# Nanobody variants against a Sporolactobacillus DUF2922 protein

The nanobody covers a surface of the Sporolactobacillus DUF2922 domain-containing protein formed by a strand, a helix and the loop following that helix. Structures and binding effects are computed predictions, not measurements.

Target sequence: MKRLNLVFLNQQGKSVTLTLNDPVEPADPAAIKAAMAEIVTQNVFISTGGELTQAKSARISENITTPISIA

Starting binder sequence: QVQLQESGGGLVQPGGSLTLSCAASGYTYSIAAMGWFRQAPGKENEGVAAITIKYGAETYADSVKGRFTISRDNAKDTVYLRMNSLKPEDTAIYYCASRVKYDERRGTRDYWGQGTQVTVSS

Computed backbone of the complex, before any changes:
Amino acid sequence: MKRLNLVFLNQQGKSVTLTLNDPVEPADPAAIKAAMAEIVTQNVFISTGGELTQAKSARISENITTPISIA
Amino acid sequence: QVQLQESGGGLVQPGGSLTLSCAASGYTYSIAAMGWFRQAPGKENEGVAAITIKYGAETYADSVKGRFTISRDNAKDTVYLRMNSLKPEDTAIYYCASRVKYDERRGTRDYWGQGTQVTVSS
């Protein structure tokens, strides 16, 4: 499963990552940047270092597991 | 105004699973984010998980990553917290919260549910 990781800074300068599952591909950097700006205005309240203040980075990640038969 | 109703708490053995639900009612179209907090005896209130409503972006506390999953049913204005691999340290009252974004003058406001007890016996 692919994940879009949106990394922000909070008021204390610490990184906070929000994750979106199954992102639209190919990635659209302008749409991602606009979405991150809007998320800052939403002020997600899980951040213990205060409100989100700015977008920092975005990346797509994926974990791949290949089973190996031992039967 | 937004009202929040939690359900799904209870007693479970270590390694077990529970799913919490939080149904929102009232002015739910104004909700920007929903999430879960918990407070254990003798500890401060801790953010557990949150989801943004428009984008569905999720965030988790480090202590629950890989074990807990937040999700939302947009049609029911309900968020869920699926808790797997529960540990005695997860014992707490779990509170649902919503963040409502008003206009620029009124800003944002948080609404809280009554809480639901989760107990993981060792």

Numbering is sequential along each chain, not by antibody convention. The target's strand contributes V16–L20, its helix A35, E38, I39, T41 and Q42, and its loop N43–T48. The starting design, the first running best, sets CDR2 against the strand and helix, and CDR3 against the helix end and loop.

## G35L/T59P/R99D

G35L/T59P/R99D, compared with the running best, produces much looser predicted binding. Binder T59 in CDR2 hydrogen-bonds to the backbone of target T17, which proline cannot do. Binder R99 in CDR3 forms a salt bridge with target E51, which aspartate might repel. The variant has no reliable pose to test either explanation.

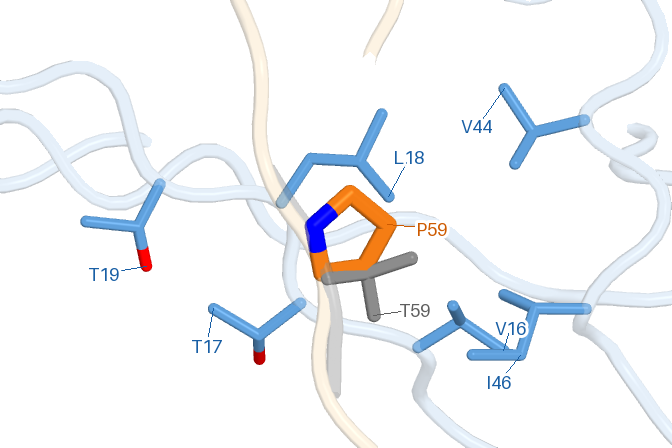
T59P overlaid on the earlier pose near target T17, L18 and I46, with the old side chain gray, the new orange and target residues blue. Throughout, dashed lines are the polar contacts of just the one model drawn; the text goes by what most predictions agree on, which may be fewer bonds.

## E58Q/A97G/R99N

Think of E58Q/A97G/R99N as a large downgrade to predicted binding. Binder A97 and R99 both rest against target F45, while binder E58 hydrogen-bonds to target N21. The new placement is uncertain, but shortening both CDR3 residues may leave the aromatic ring less covered.

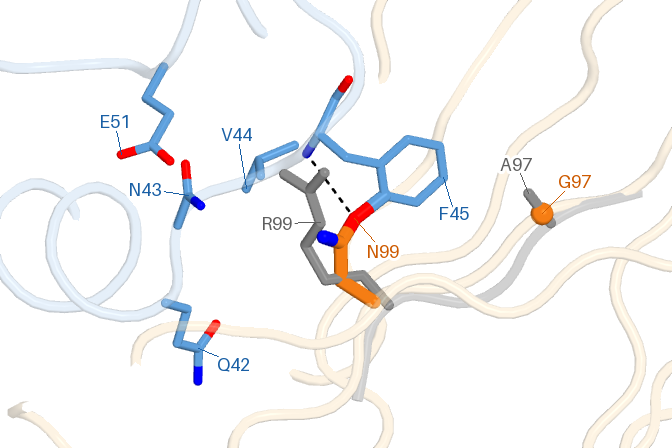
R99N and A97G near target N43, F45 and E51.

## Y55R/G56S/R99K

With Y55R/G56S/R99K, predicted binding is sharply down against the running best. Binder Y55 in CDR2 lies across target A35, E38 and I39 and hydrogen-bonds to the glutamate. Arginine may suit that partly nonpolar patch poorly, and keeping a positive charge at binder position 99 does not preserve a dependable pose.

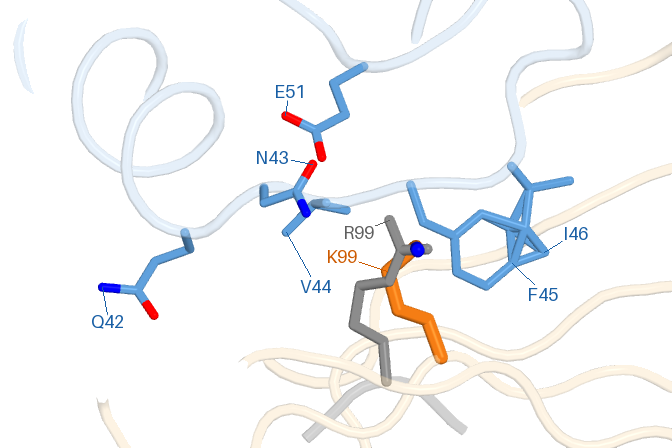
R99K near target N43, F45 and E51.

## E58H/R99D/K101S

The binder with E58H/R99D/K101S is predicted to underperform the running best. In a shifted pose, binder H58 keeps the backbone pairing with target T19. Binder D99 hydrogen-bonds to the backbone of target F45 but lacks the salt bridge, and binder S101 loses lysine's bond to target T41. The losses apparently outweigh the gains.

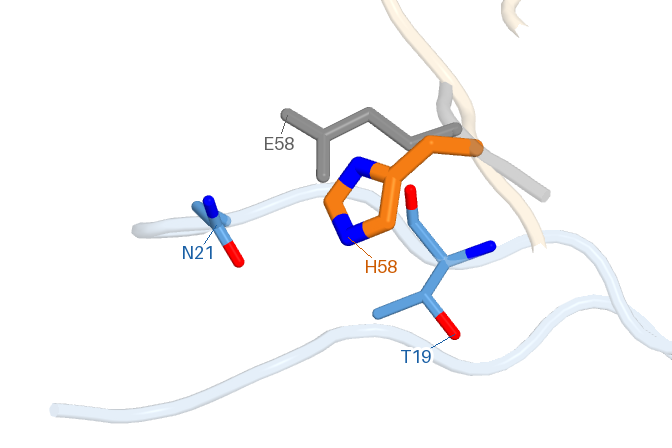
E58H near target T19 and N21.

## G35L/A57S/A97I

G35L/A57S/A97I produces far weaker modelled binding than the running best. Binder G35 in CDR1 and A97 border target F45, where larger side chains may not fit. Serine also makes binder A57's contact with target L18 more polar. The new contacts cannot be assigned.

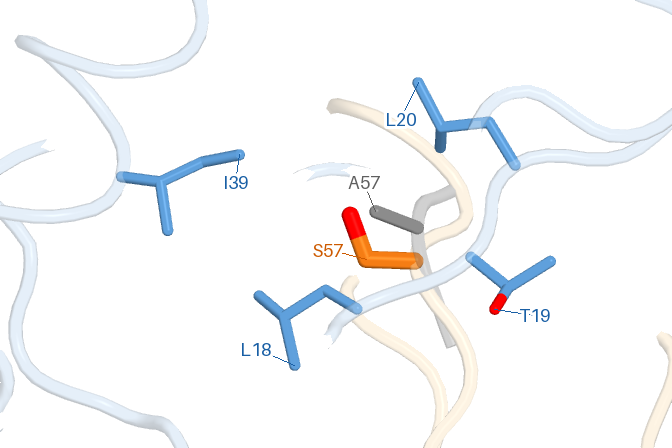
A57S near target L18, L20 and I39.

## G35Y/G56Q/R99A

G35Y/G56Q/R99A amounts to a major downgrade in computed binding. Tyrosine adds bulk where binder G35 grazes target F45, while alanine removes binder R99's reach to target N43 and E51. Either could explain the lack of a convincing pose.

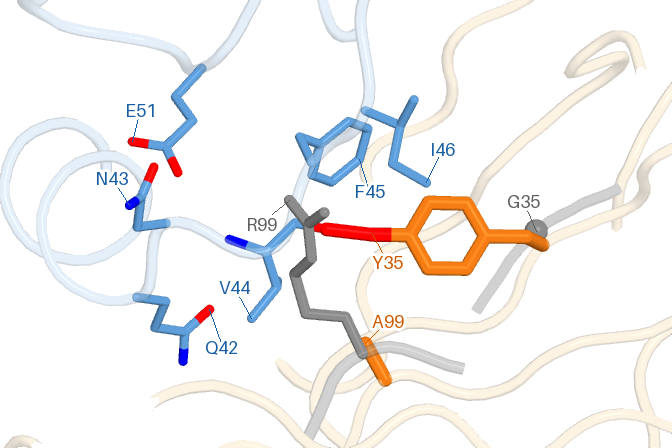
R99A and G35Y near target N43, F45 and E51.

## T52N/Y55V/R99Y

With T52N/Y55V/R99Y, expected binding falls far below the running best. Binder T52 and Y55 both touch target I39, and polar asparagine and short valine may cover it poorly. The positive charge facing target E51 also disappears, and the docking is unresolved.

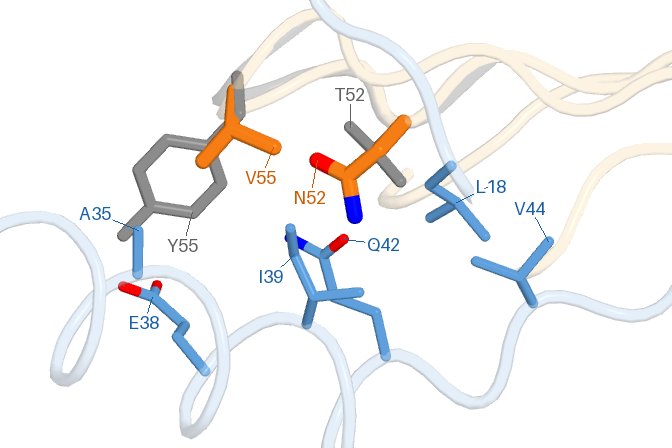
Y55V and T52N overlaid on the earlier pose near target A35, E38 and I39.

## G35K/G56A/R99I

The binder carrying G35K/G56A/R99I trails the running best in predicted binding. Lysine puts a long, charged side chain near hydrophobic target F45, while isoleucine cannot replace binder R99's polar bonds. Without a trustworthy pose, these remain possible causes only.

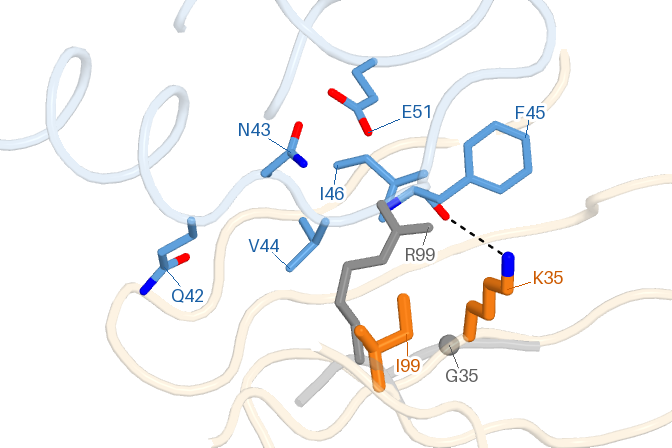
R99I and G35K near target N43, F45 and E51.

## A33Y/Y55D/K101S

A33Y/Y55D/K101S yields much looser computed binding than the running best. Aspartate replaces binder Y55's ring with a negative charge beside target E38, and tyrosine at binder position 33 in CDR1 may crowd target F45. The resulting arrangement is unclear.

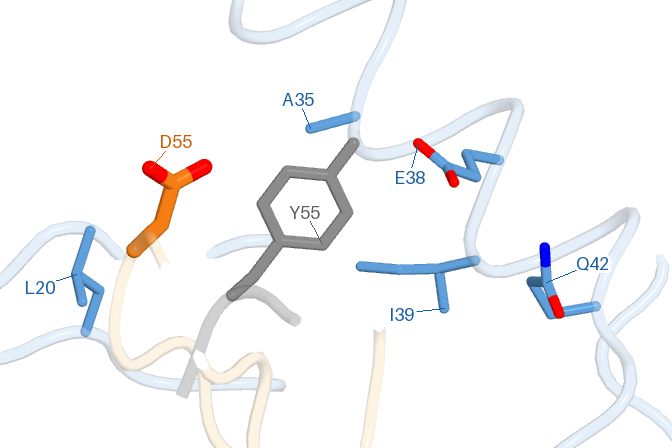
Y55D near target A35, E38 and I39.

## A32P/Y55S/R99K

Consider A32P/Y55S/R99K a steep downgrade to predicted binding. Binder A32 touches target Q42, and proline could reshape CDR1 there. Serine is probably too small to cover the helix as binder Y55 does. No credible pose emerges.

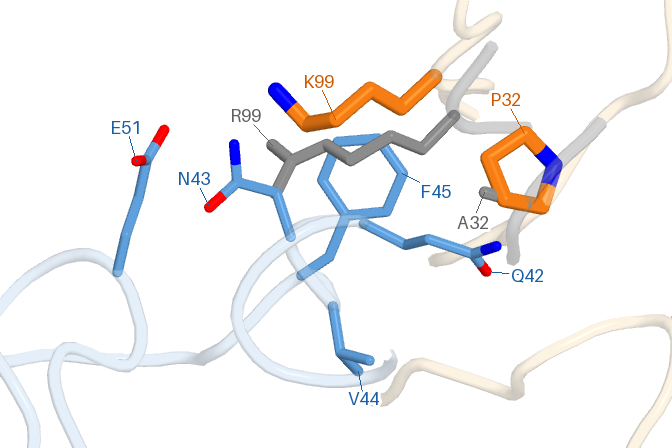
R99K and A32P near target Q42, N43 and E51.

## A32Y/Y55M/R99F

With A32Y/Y55M/R99F, modelled binding drops far below the running best. Methionine and phenylalanine retain bulk but cannot reproduce the polar bonds to target E38 and E51. Bulk alone may be insufficient, although the placement is doubtful and the added CDR1 tyrosine could also interfere.

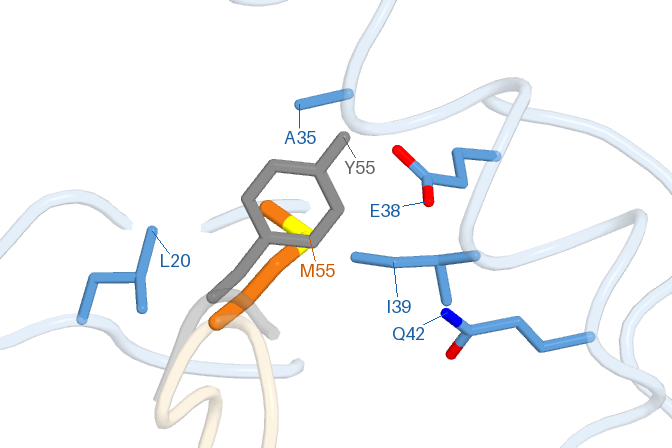
Y55M near target A35, E38 and I39.

## A50V/G56S/K101A

The binder with A50V/G56S/K101A roughly matches the running best in predicted binding and is not carried forward. The pose shifts, and binder position 50 in CDR2 trades target I46 for F45, while binder A33 and F37 pick up that isoleucine. Binder S56, like glycine, only brushes the strand. Binder K101's bond to target T41 disappears, suggesting that it is dispensable or compensated.

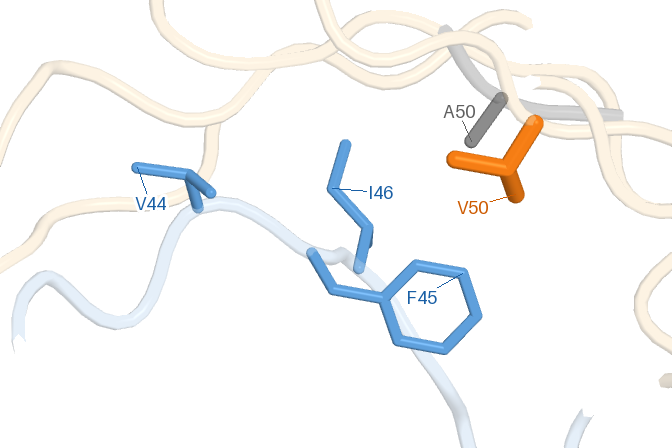
A50V near target V44, F45 and I46.

## E58V/R99L/T108S

E58V/R99L/T108S gives far weaker predicted binding than the running best. Valine and leucine lack the polar groups that binder E58 and R99 offer target N21, N43 and E51, a plausible cost. Binder T108 only skims target N43 beforehand, and the variant's contacts are undetermined.

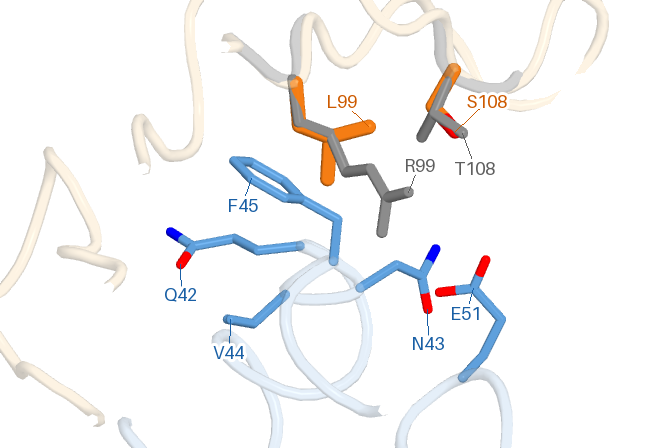
R99L and T108S overlaid on the earlier pose near target N43, F45 and E51.

## S98I/R99V/K101N

S98I/R99V/K101N represents a large downgrade in expected binding. Binder R99 and K101 reach the backbone of target N43 and T41, which shorter replacements may miss. Isoleucine also adds CDR3 bulk near target F45. The binder cannot be placed reliably.

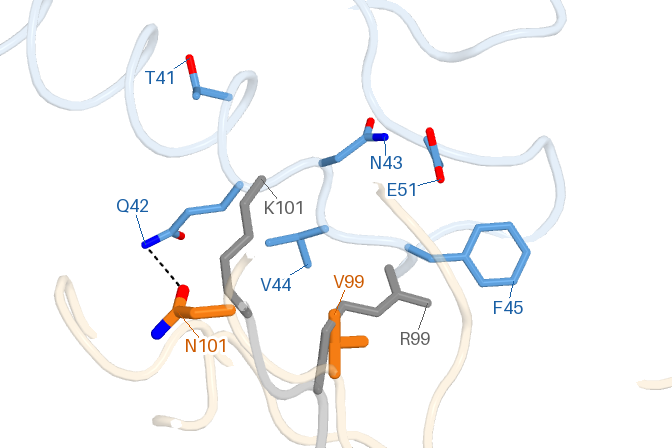
R99V and K101N near target T41, N43 and E51.

## T52I/E58I/T59K

With T52I/E58I/T59K, predicted binding is up, and this variant becomes the running best. Binder I52 touches target L18, I39 and F45, where threonine meets only I39. Binder I58 retains the backbone pairing with target T19, which needs no polar side chain. Binder K59 gives up threonine's hydrogen bond and lies along target V16, L18 and F45, presumably using its hydrocarbon stem.

The pose shifts, moving binder R99 onto target V44 and I46 and breaking binder K101's bond to target T41. Broader hydrophobic packing plausibly explains the gain, though no single change is isolated.

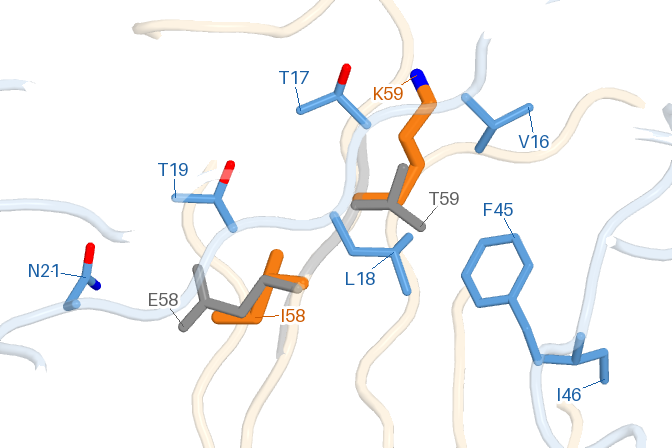
T59K and E58I near target V16, L18, T19 and F45.

## G56N/S98A/R99Q

The binder with G56N/S98A/R99Q is predicted to fall far short of the new running best. Binder Q99 contacts target V44 and F45 instead of V44 and I46, and binder K59 loses target F45. Binder N56 and A98 make only glancing contact. Since binder A33 and F37 gain packing, the contacts do not readily explain so large a loss.

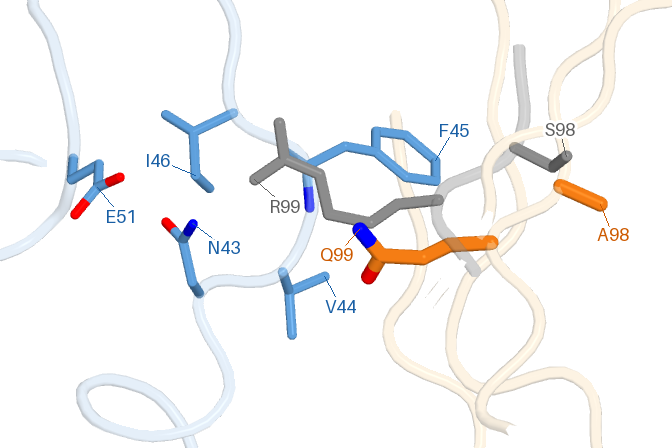
R99Q and S98A near target V44, F45 and I46.

## A32Y/K54N/Y55V

A32Y/K54N/Y55V produces much looser modelled binding than the running best. Binder K54 and Y55 hold target E38 through a salt bridge and a hydrogen bond. Removing both charge and ring probably loosens the grip on the helix, although no firm pose confirms this.

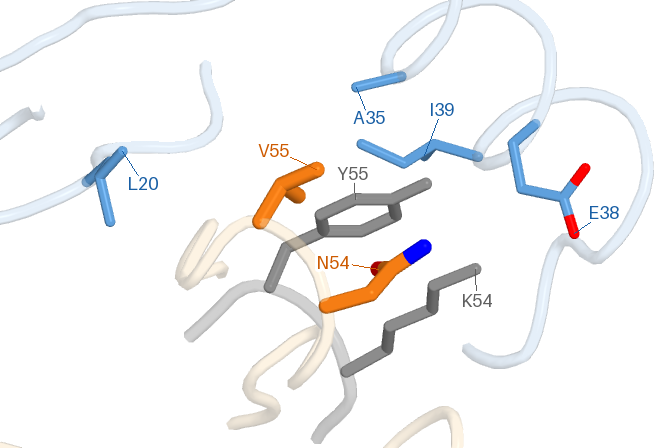
Y55V and K54N near target A35, E38 and I39.

## A33W/A57T/I58Q

Think of A33W/A57T/I58Q as a severe downgrade to computed binding. Binder A33 sits against target V44, and binder A57 against target L18 and L20. Larger residues may crowd these sites and disturb binder position 58's backbone pairing, but the new geometry is uncertain.

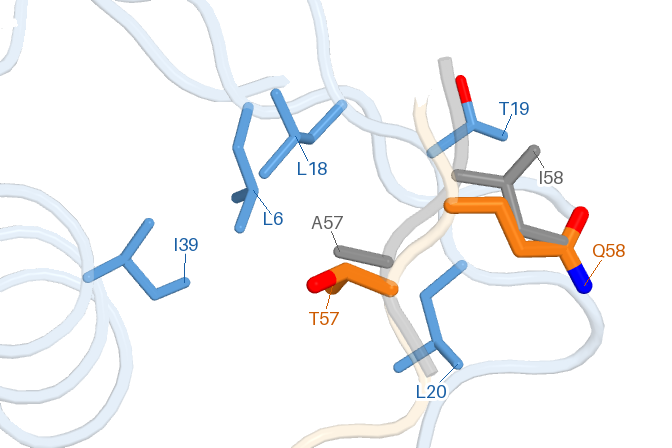
A57T and I58Q near target L18, T19 and L20.

## S30R/A33S/V100D

With S30R/A33S/V100D, predicted binding rises above the running best, and all three changes are kept. Binder S33 exchanges alanine's packing for hydrogen bonds to the backbone of target V44 and I46. Binder R30 has no persistent contact, and binder D100 only grazes target V44. The small hydroxyl is the likeliest contributor, but it is not tested alone.

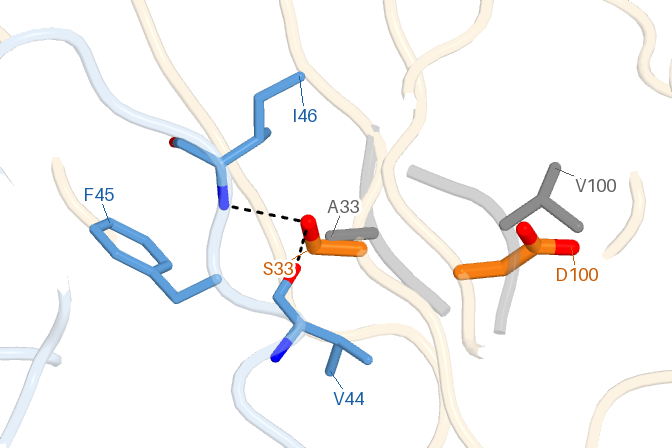
A33S and V100D near target V44, F45 and I46.

## S30R/A33S/T52I/E58I/T59K/V100D

The overall best design combines T52I/E58I/T59K with S30R/A33S/V100D. Its predicted binding is far better than the start's, and its interface is modelled with moderate confidence.

Final binder sequence: QVQLQESGGGLVQPGGSLTLSCAASGYTYRIASMGWFRQAPGKENEGVAAIIIKYGAIKYADSVKGRFTISRDNAKDTVYLRMNSLKPEDTAIYYCASRDKYDERRGTRDYWGQGTQVTVSS

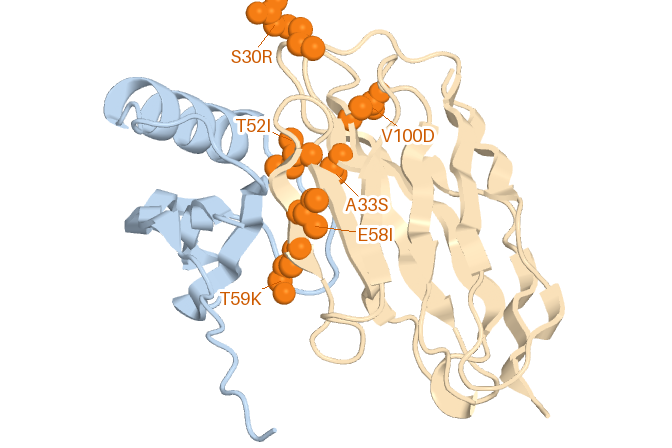
The final complex, with the target pale blue, the binder pale orange and side chains differing from the start as orange spheres.

The predictions favor nonpolar coverage of target L18, F45 and their neighbors, supplied by binder A50, I52, A57 and the stem of K59, with binder position 58 pairing its backbone with target T19. At the helix, they favor aromatic binder Y55 and positive K54, both engaging target E38. At the loop, binder S33 and R99 provide short and long hydrogen-bond donors to the target backbone. Binder I31 and framework F37 add packing against target V44 and I46, respectively.

Because changes always come in groups, the cautions are inferences. The predictions argue against replacing binder R99, even with lysine, exchanging Y55 for a nonaromatic residue, or putting bulky side chains at binder positions 32, 33 or 35.